Substitutions in a minibinder against a Myxococcia translation initiation factor

The target was a translation initiation factor from Myxococcia, with the sequence: MPESARPAPGLGKLVLQREKKGRGGKTVTRVRGLPPDELPRWAGDLKRALGCGATVEGDDVVLLGDLVGRAADWLTARGAKQVVRGN

The starting minibinder was: MTREEALALFRRRTREFGGRFSDEYVDEFLDWLDDVRKGGEVSEEQVNDIIDMVIQFMYDDLIAALQ

In silico complex, binder last:
């Protein structure tokens, strides 16, 4: 059974940060606080949900674009207890 | 995937832009790749993710240059 659709209660506190990336200063959205052993899954889920580029970087997922609002909404629907801006 | 393999993949996937233009983004690609490699060995999936995002930067810059 595809149990990945279950809410993940207790994601805890997630921090979303806009940052500039690359020489042109393109905006990316960094998602901090996801479980480290599930980062590739979260990156894939966010790509599909938001239609965006994304990759795992260290302990974070980085999304291409200014996606704080959309990512916060999606992560809250998935059970995040608190989603804050970290800038 | 090694840094050399990742660069080869970047060049293959960006060939359609022409070598002079895509070469301007090699350092940008490698810088991002090196950031990701700080967390250990990178997968081909991560490398392709980075390439996709750098390609978007390339398109964005082309569009801005036309305005």
């Amino acid at each position: 059974m595809p149990e990945s659709a279950r809410p993940a209660p207790g994601l805890g506190k997630l921090v979303l940060q806009r940052e500039k990336k690359g020489r042109g200063g393109k905006t990316v959205t960094r998602v901090r606080g996801l479980p480290p052993d599930e980062l590739p899954r979260w990156a894939g889920d966010l790509k599909r949900a938001l239609g965006c580029g994304a990759t795992v970087e260290g302990d974070d997922v980085v999304l291409l674009g200014d996606l704080v609002g959309r990512a916060a909404d999606w992560l809250t629907a998935r059970g995040a207890k608190q989603v804050v801006r970290g800038n | 995937m090694t840094r050399e393999e990742a660069l080869a993949l970047f060049r293959r996937r960006t060939r359609e832009f022409g070598g002079r233009f895509s070469d301007e983004y090699v350092d940008e690609f490698l810088d991002w790749l090196d950031d990701v490699r700080k967390g250990g060995e990178v997968s081909e999936e991560q490398v392709n993710d980075i390439i996709d995002m750098v390609i978007q930067f390339m398109y964005d810059d082309l569009i801005a240059a036309l305005q």

Nothing was measured at the bench: all structures were predicted, and each effect was judged by how the model scored the interface.

The first variant combined W32R, in the binder's second helix, with V54I, in its third. W32 had rested against target K21, while V54 had no consistent contact with the target. The modelled interaction became much weaker, and the starting design remained the template. The binder could no longer be placed with confidence, so there were no new contacts to read. Putting arginine beside a lysine plausibly traded packing for repulsion, although V54I may have contributed.

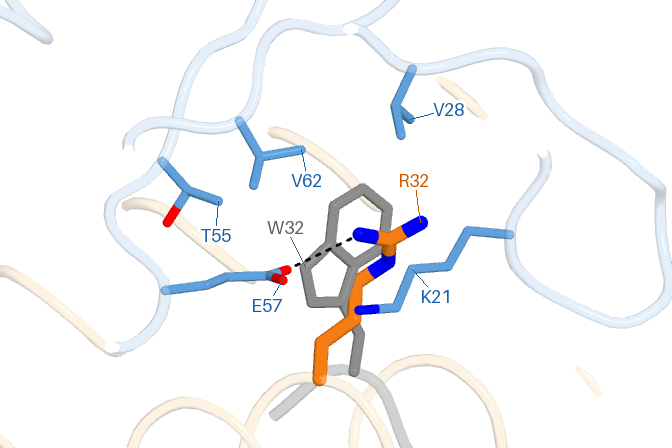
W32R near target K21, V28, T55, E57 and V62, with the old side chain in gray, the new one in orange and target residues in blue. Dashes in these pictures mark polar contacts in a single prediction; only those that persist from model to model count as bonds in the text.

E28A shortened a second-helix glutamate that had packed against target G22 and hydrogen-bonded to the backbone of R23. This was predicted to diminish binding. Alanine made no lasting contact, and the binder's neighboring D27 stopped packing against R23. A methyl group cannot accept a hydrogen bond, so the binder had probably lost an anchor on this target loop.

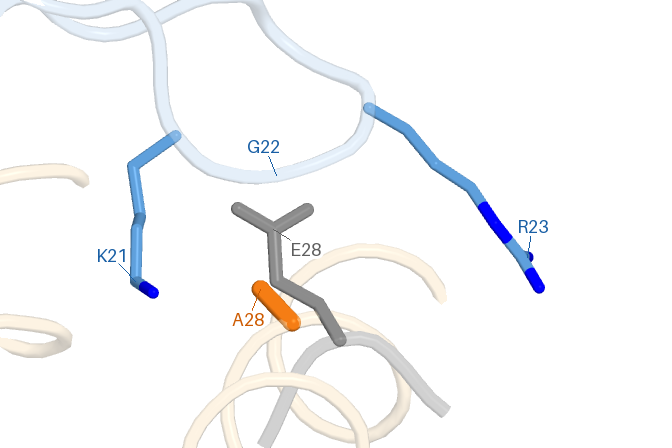
E28A beside target K21, G22 and R23.

E28D took just one methylene out of the same glutamate, the partner of target G22 and R23. The variant was far superior by the score and became the template. Aspartate kept the backbone hydrogen bond and packed against both G22 and R23. Elsewhere, binder W32 gained a hydrogen bond to target E57, while binder D27 lost its salt bridge to R23. The shorter side chain may have let the helix sit closer to the loop while still offering it a carboxylate.

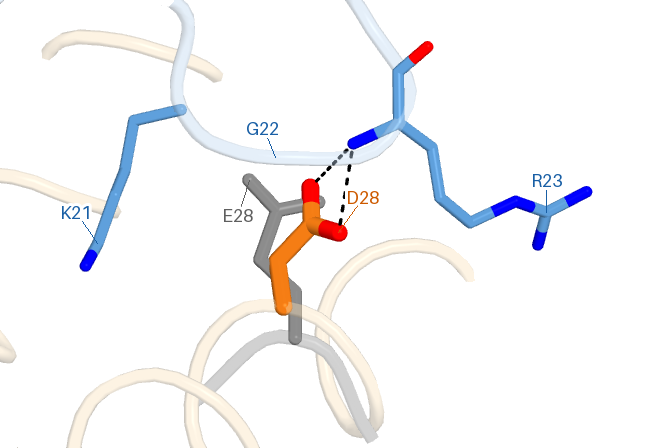
E28D beside target K21, G22 and R23.

In the third helix, M53K replaced a methionine that lay across target G53, A54, T55 and L64. The substitution was predicted to destabilize the complex severely, and no reliable binding arrangement emerged. Lysine is long and flexible like methionine, but burying its charged tip against this largely nonpolar patch would probably be costly.

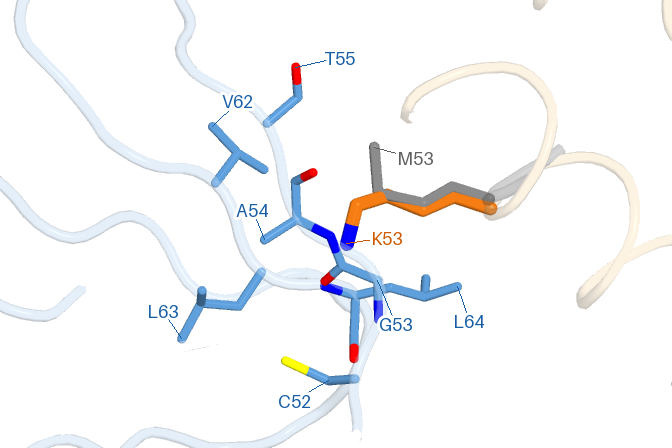
M53K laid onto the earlier design's pose, with target C52, G53, A54, T55, V62, L63 and L64.

Q46A and I50V were tried together. Binder Q46 had hydrogen-bonded to the backbone of target V56, and I50 had only grazed T55. The pair proved far inferior by the score. Neither new residue held a contact, and binder D49 lost both its packing and its hydrogen bond with T55. The third helix seemed to have loosened from the target strand, though this variant alone could not say which substitution was responsible.

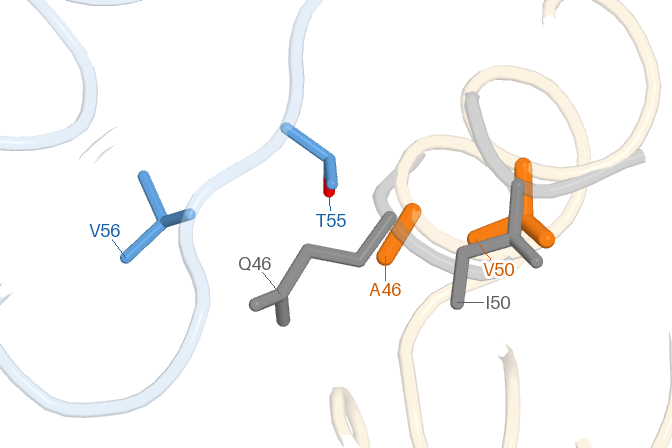
Q46A and I50V opposite target T55 and V56.

The next variant paired E16R with F57W. Binder E16, in the first helix, had no regular partner on the target, whereas F57 packed against target K21, K26 and L64. The modelled interaction grew stronger, and both substitutions entered the template. R16 also stayed clear of the target, while W57 retained the phenylalanine's contacts and added G22. The larger ring may have better filled the space along the lysines' aliphatic stems, but an indirect effect of the charge reversal at position 16 could not be excluded.

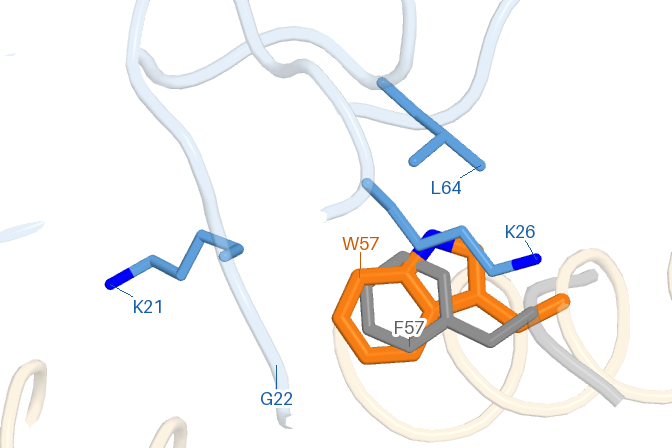
F57W among target K21, G22, K26 and L64.

Q56A trimmed a binder glutamine that had leaned on target L64. Predicted binding diminished. Alanine only brushed the leucine, which suggested that the glutamine's methylene groups had provided useful cover for it. A polar residue can contribute nonpolar packing through its stem.

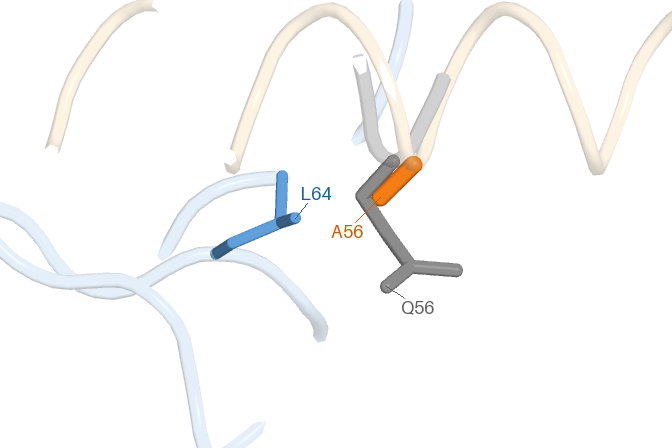
Q56A next to target L64.

Back in the second helix, D31P replaced an aspartate that formed a salt bridge with target R23 in the template. By the score, this variant was inferior. Proline made no stable contact, and binder D28 stopped packing against G22 and R23, although the backbone of binder E24 picked up a hydrogen bond to R23. Besides removing a charge, proline lacks the amide hydrogen that a helix needs, so it may have distorted the segment facing the loop.

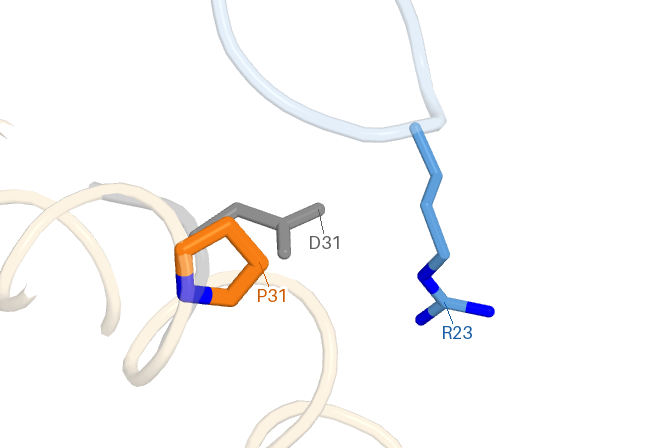
D31P next to target R23.

M53H put an imidazole in place of the methionine spanning target G53, A54, T55 and L64. A sharp drop in binding was predicted. Histidine still reached G53, A54 and L64 but missed T55, and binder D27 and W32 lost their packing against target R23 and V28, respectively. A rigid, polar ring probably could not follow this surface as methionine did. Taken with the lysine result, this pointed to a preference for a nonpolar side chain here.

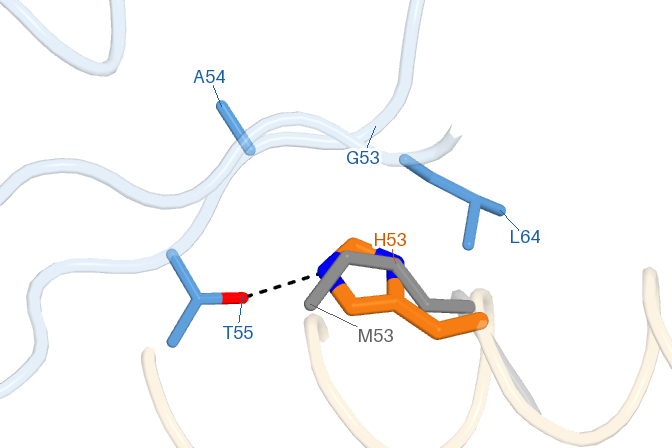
M53H against target G53, A54, T55 and L64.

G39H was combined with Q46M. Binder G39 had made only glancing contact with target G58, and Q46 supplied the hydrogen bond to the V56 backbone. Together they were predicted to destabilize the complex greatly. H39 packed against target E57 and G58, while M46 merely skimmed T55 and V56. Methionine is about the size of glutamine but has no amide, so the missing hydrogen bond was a likely cause, though the added bulk at position 39 might also have hurt.

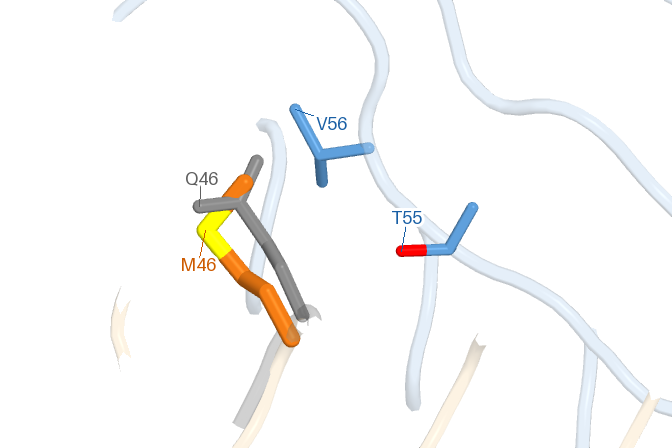
Q46M opposite target T55 and V56.

Q46D changed that glutamine, the partner of the target V56 backbone, on its own. The modelled interaction was much weaker. Aspartate found no steady partner, and contacts shifted along the second helix: binder W32 exchanged target V28 for T55, and binder D35 began packing against E57. Aspartate is shorter than glutamine and, when charged, cannot donate a hydrogen bond. Every replacement at position 46 had lost the backbone bond, suggesting that the amide's reach and chemistry were what suited this strand.

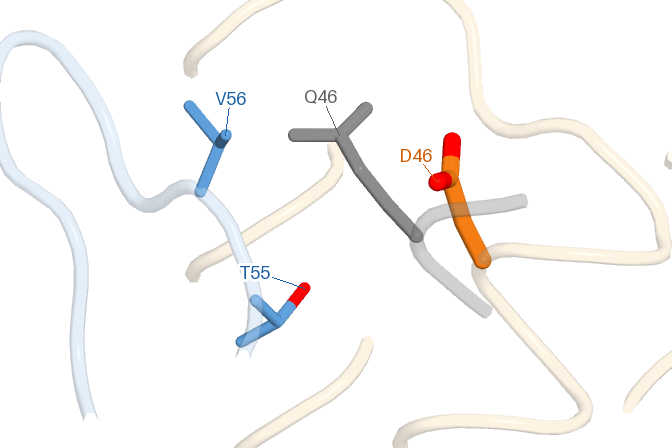
Q46D opposite target T55 and V56.

I50V was then tried alone, removing a methyl group from the isoleucine that grazed target T55. Predicted binding was essentially unchanged, and the template kept isoleucine. Valine touched T55 just as lightly. This implicated Q46A in the large loss from the earlier pair, with the caveat that the template had changed in between.

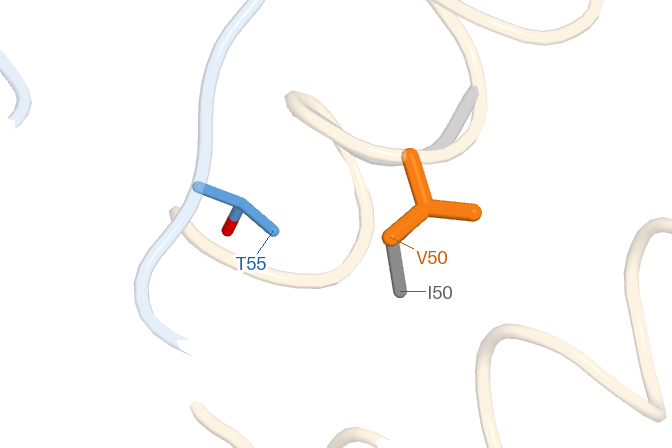
I50V near target T55.

V42A reduced a valine in the loop between the binder's second and third helices, where it had no sustained contact with the target. The substitution was predicted to boost binding and was carried into the template. Alanine did not engage the target either, so the contacts did not explain the gain. A subtle change in how the loop set the two helices was one possibility.

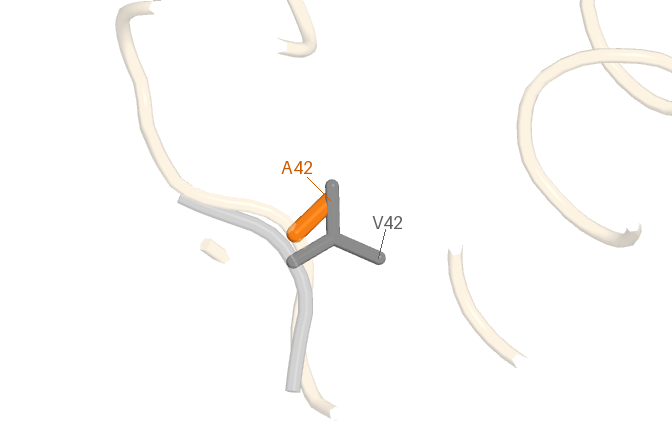
V42A, with no target residue close enough to be drawn.

I50L moved the branch point of the side chain that lightly touched target T55. The modelled interaction weakened, even though leucine packed more fully against the threonine. Isoleucine and valine both branch at the beta carbon and had performed alike, so leucine's different shape may have fitted less comfortably among its neighbors. Closer contact did not guarantee a better prediction.

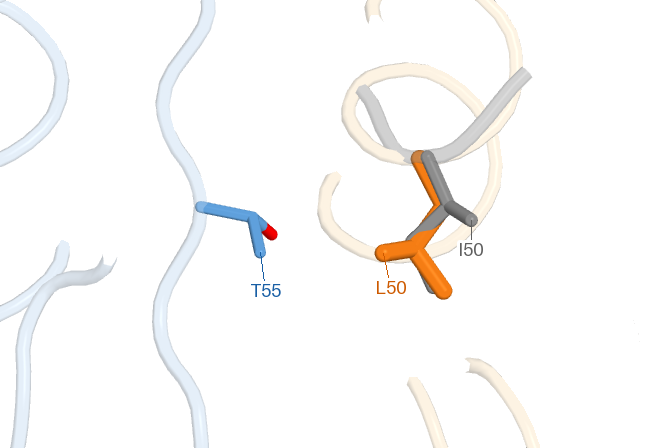
I50L near target T55.

Another variant joined D28L to the reversion W57F. In this template, binder D28 packed against target G22 and R23 and held R23 through both a backbone hydrogen bond and a salt bridge, while W57 lay against K21, G22, K26 and L64. The combination was inferior by the score. L28 packed against target K21 and K26 instead, F57 touched K26, V28 and L64, and binder D31 lost its salt bridge to R23. Letting go of the G22–R23 loop was the likely cost, but it could not be divided between the substitutions.

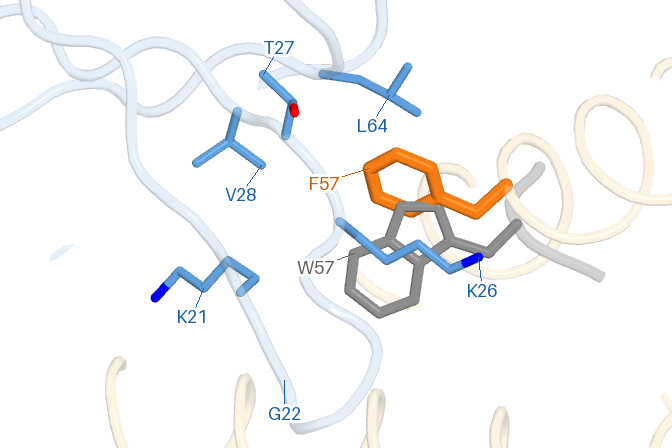
W57F among target K21, G22, K26, T27, V28 and L64.

D31P was tried again, now with D61E. The two binder aspartates had formed salt bridges with target R23 and K26, respectively. Predicted binding fell steeply. Neither replacement kept a contact; binder D28 also lost its packing and salt bridge with R23, and W32 its hydrogen bond to E57, while W57 gained packing against target G24. Proline probably disturbed the helix again, and glutamate, despite its charge, may have been too long to meet K26. The loss exceeded that from D31P alone, but the different templates made the share due to D61E uncertain.

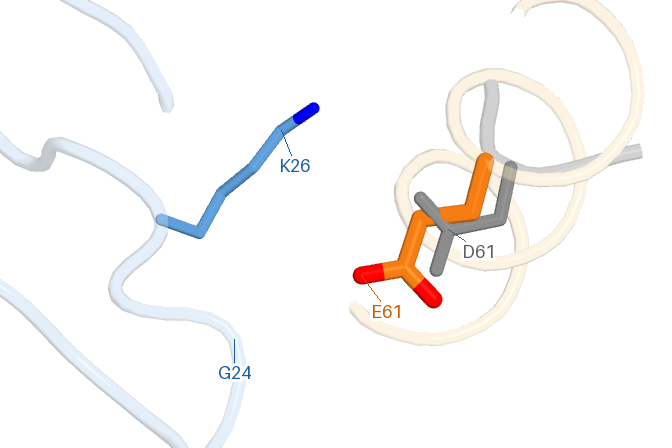
D61E near target G24 and K26.

D61W placed a large aromatic ring where the binder's aspartate had paired with target K26. This was predicted to destabilize the complex markedly. Tryptophan made no persistent contact, and the salt bridge from binder D31 to R23 disappeared, as did the hydrogen bond from binder W32 to E57. Both replacements at position 61 had broken the K26 bridge, which may help to orient the whole binder.

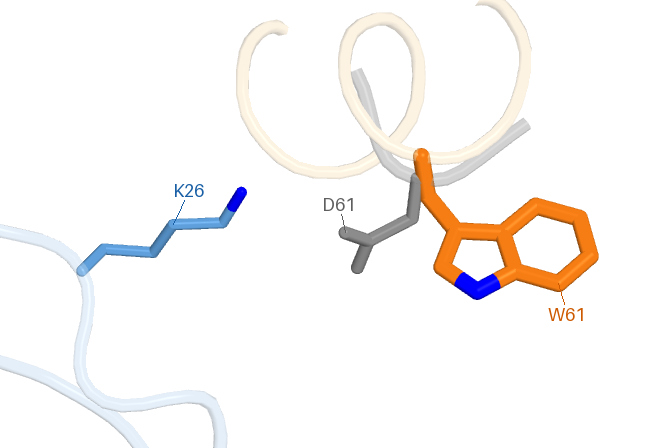
D61W near target K26.

The best design overall carried E16R, E28D, V42A and F57W. It was far superior to the starting design by the score, and its interface was predicted with confidence. Its sequence was: MTREEALALFRRRTRRFGGRFSDEYVDDFLDWLDDVRKGGEASEEQVNDIIDMVIQWMYDDLIAALQ

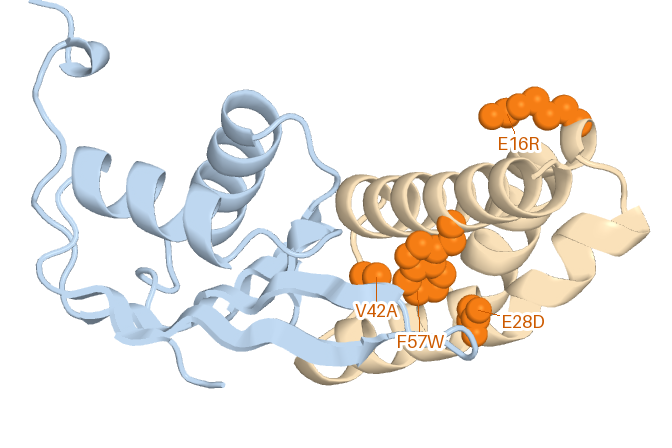
The whole final complex, with the target in pale blue, the binder in pale orange and the side chains that differ from the start as orange spheres.

The predictions favored a binder that met the target's basic residues with well-placed carboxylates. Binder D27, D28 and D31 gathered around target R23, with aspartate clearly preferred to glutamate or alanine at position 28. Binder D35, D49 and D61 paired with target K21, K47 and K26, respectively, although D27, D35 and D49 were never varied. Along the target's strands, the predictions favored glutamine at binder position 46 to bond with the V56 backbone, a flexible nonpolar methionine at 53 over G53, A54, T55 and L64, and a side chain at 56 long enough to cover L64. Tryptophans at binder positions 32 and 57 packed against target K21, though neither position was changed in isolation. Away from the main contacts, alanine was preferred to valine at binder position 42, and either isoleucine or valine served at 50.

The changes to avoid, by the same predictions, were a charged or polar residue at binder position 53, loss of the amide at 46, proline at 31, leucine at 50, and replacements that gave up the hold on target R23 or K26.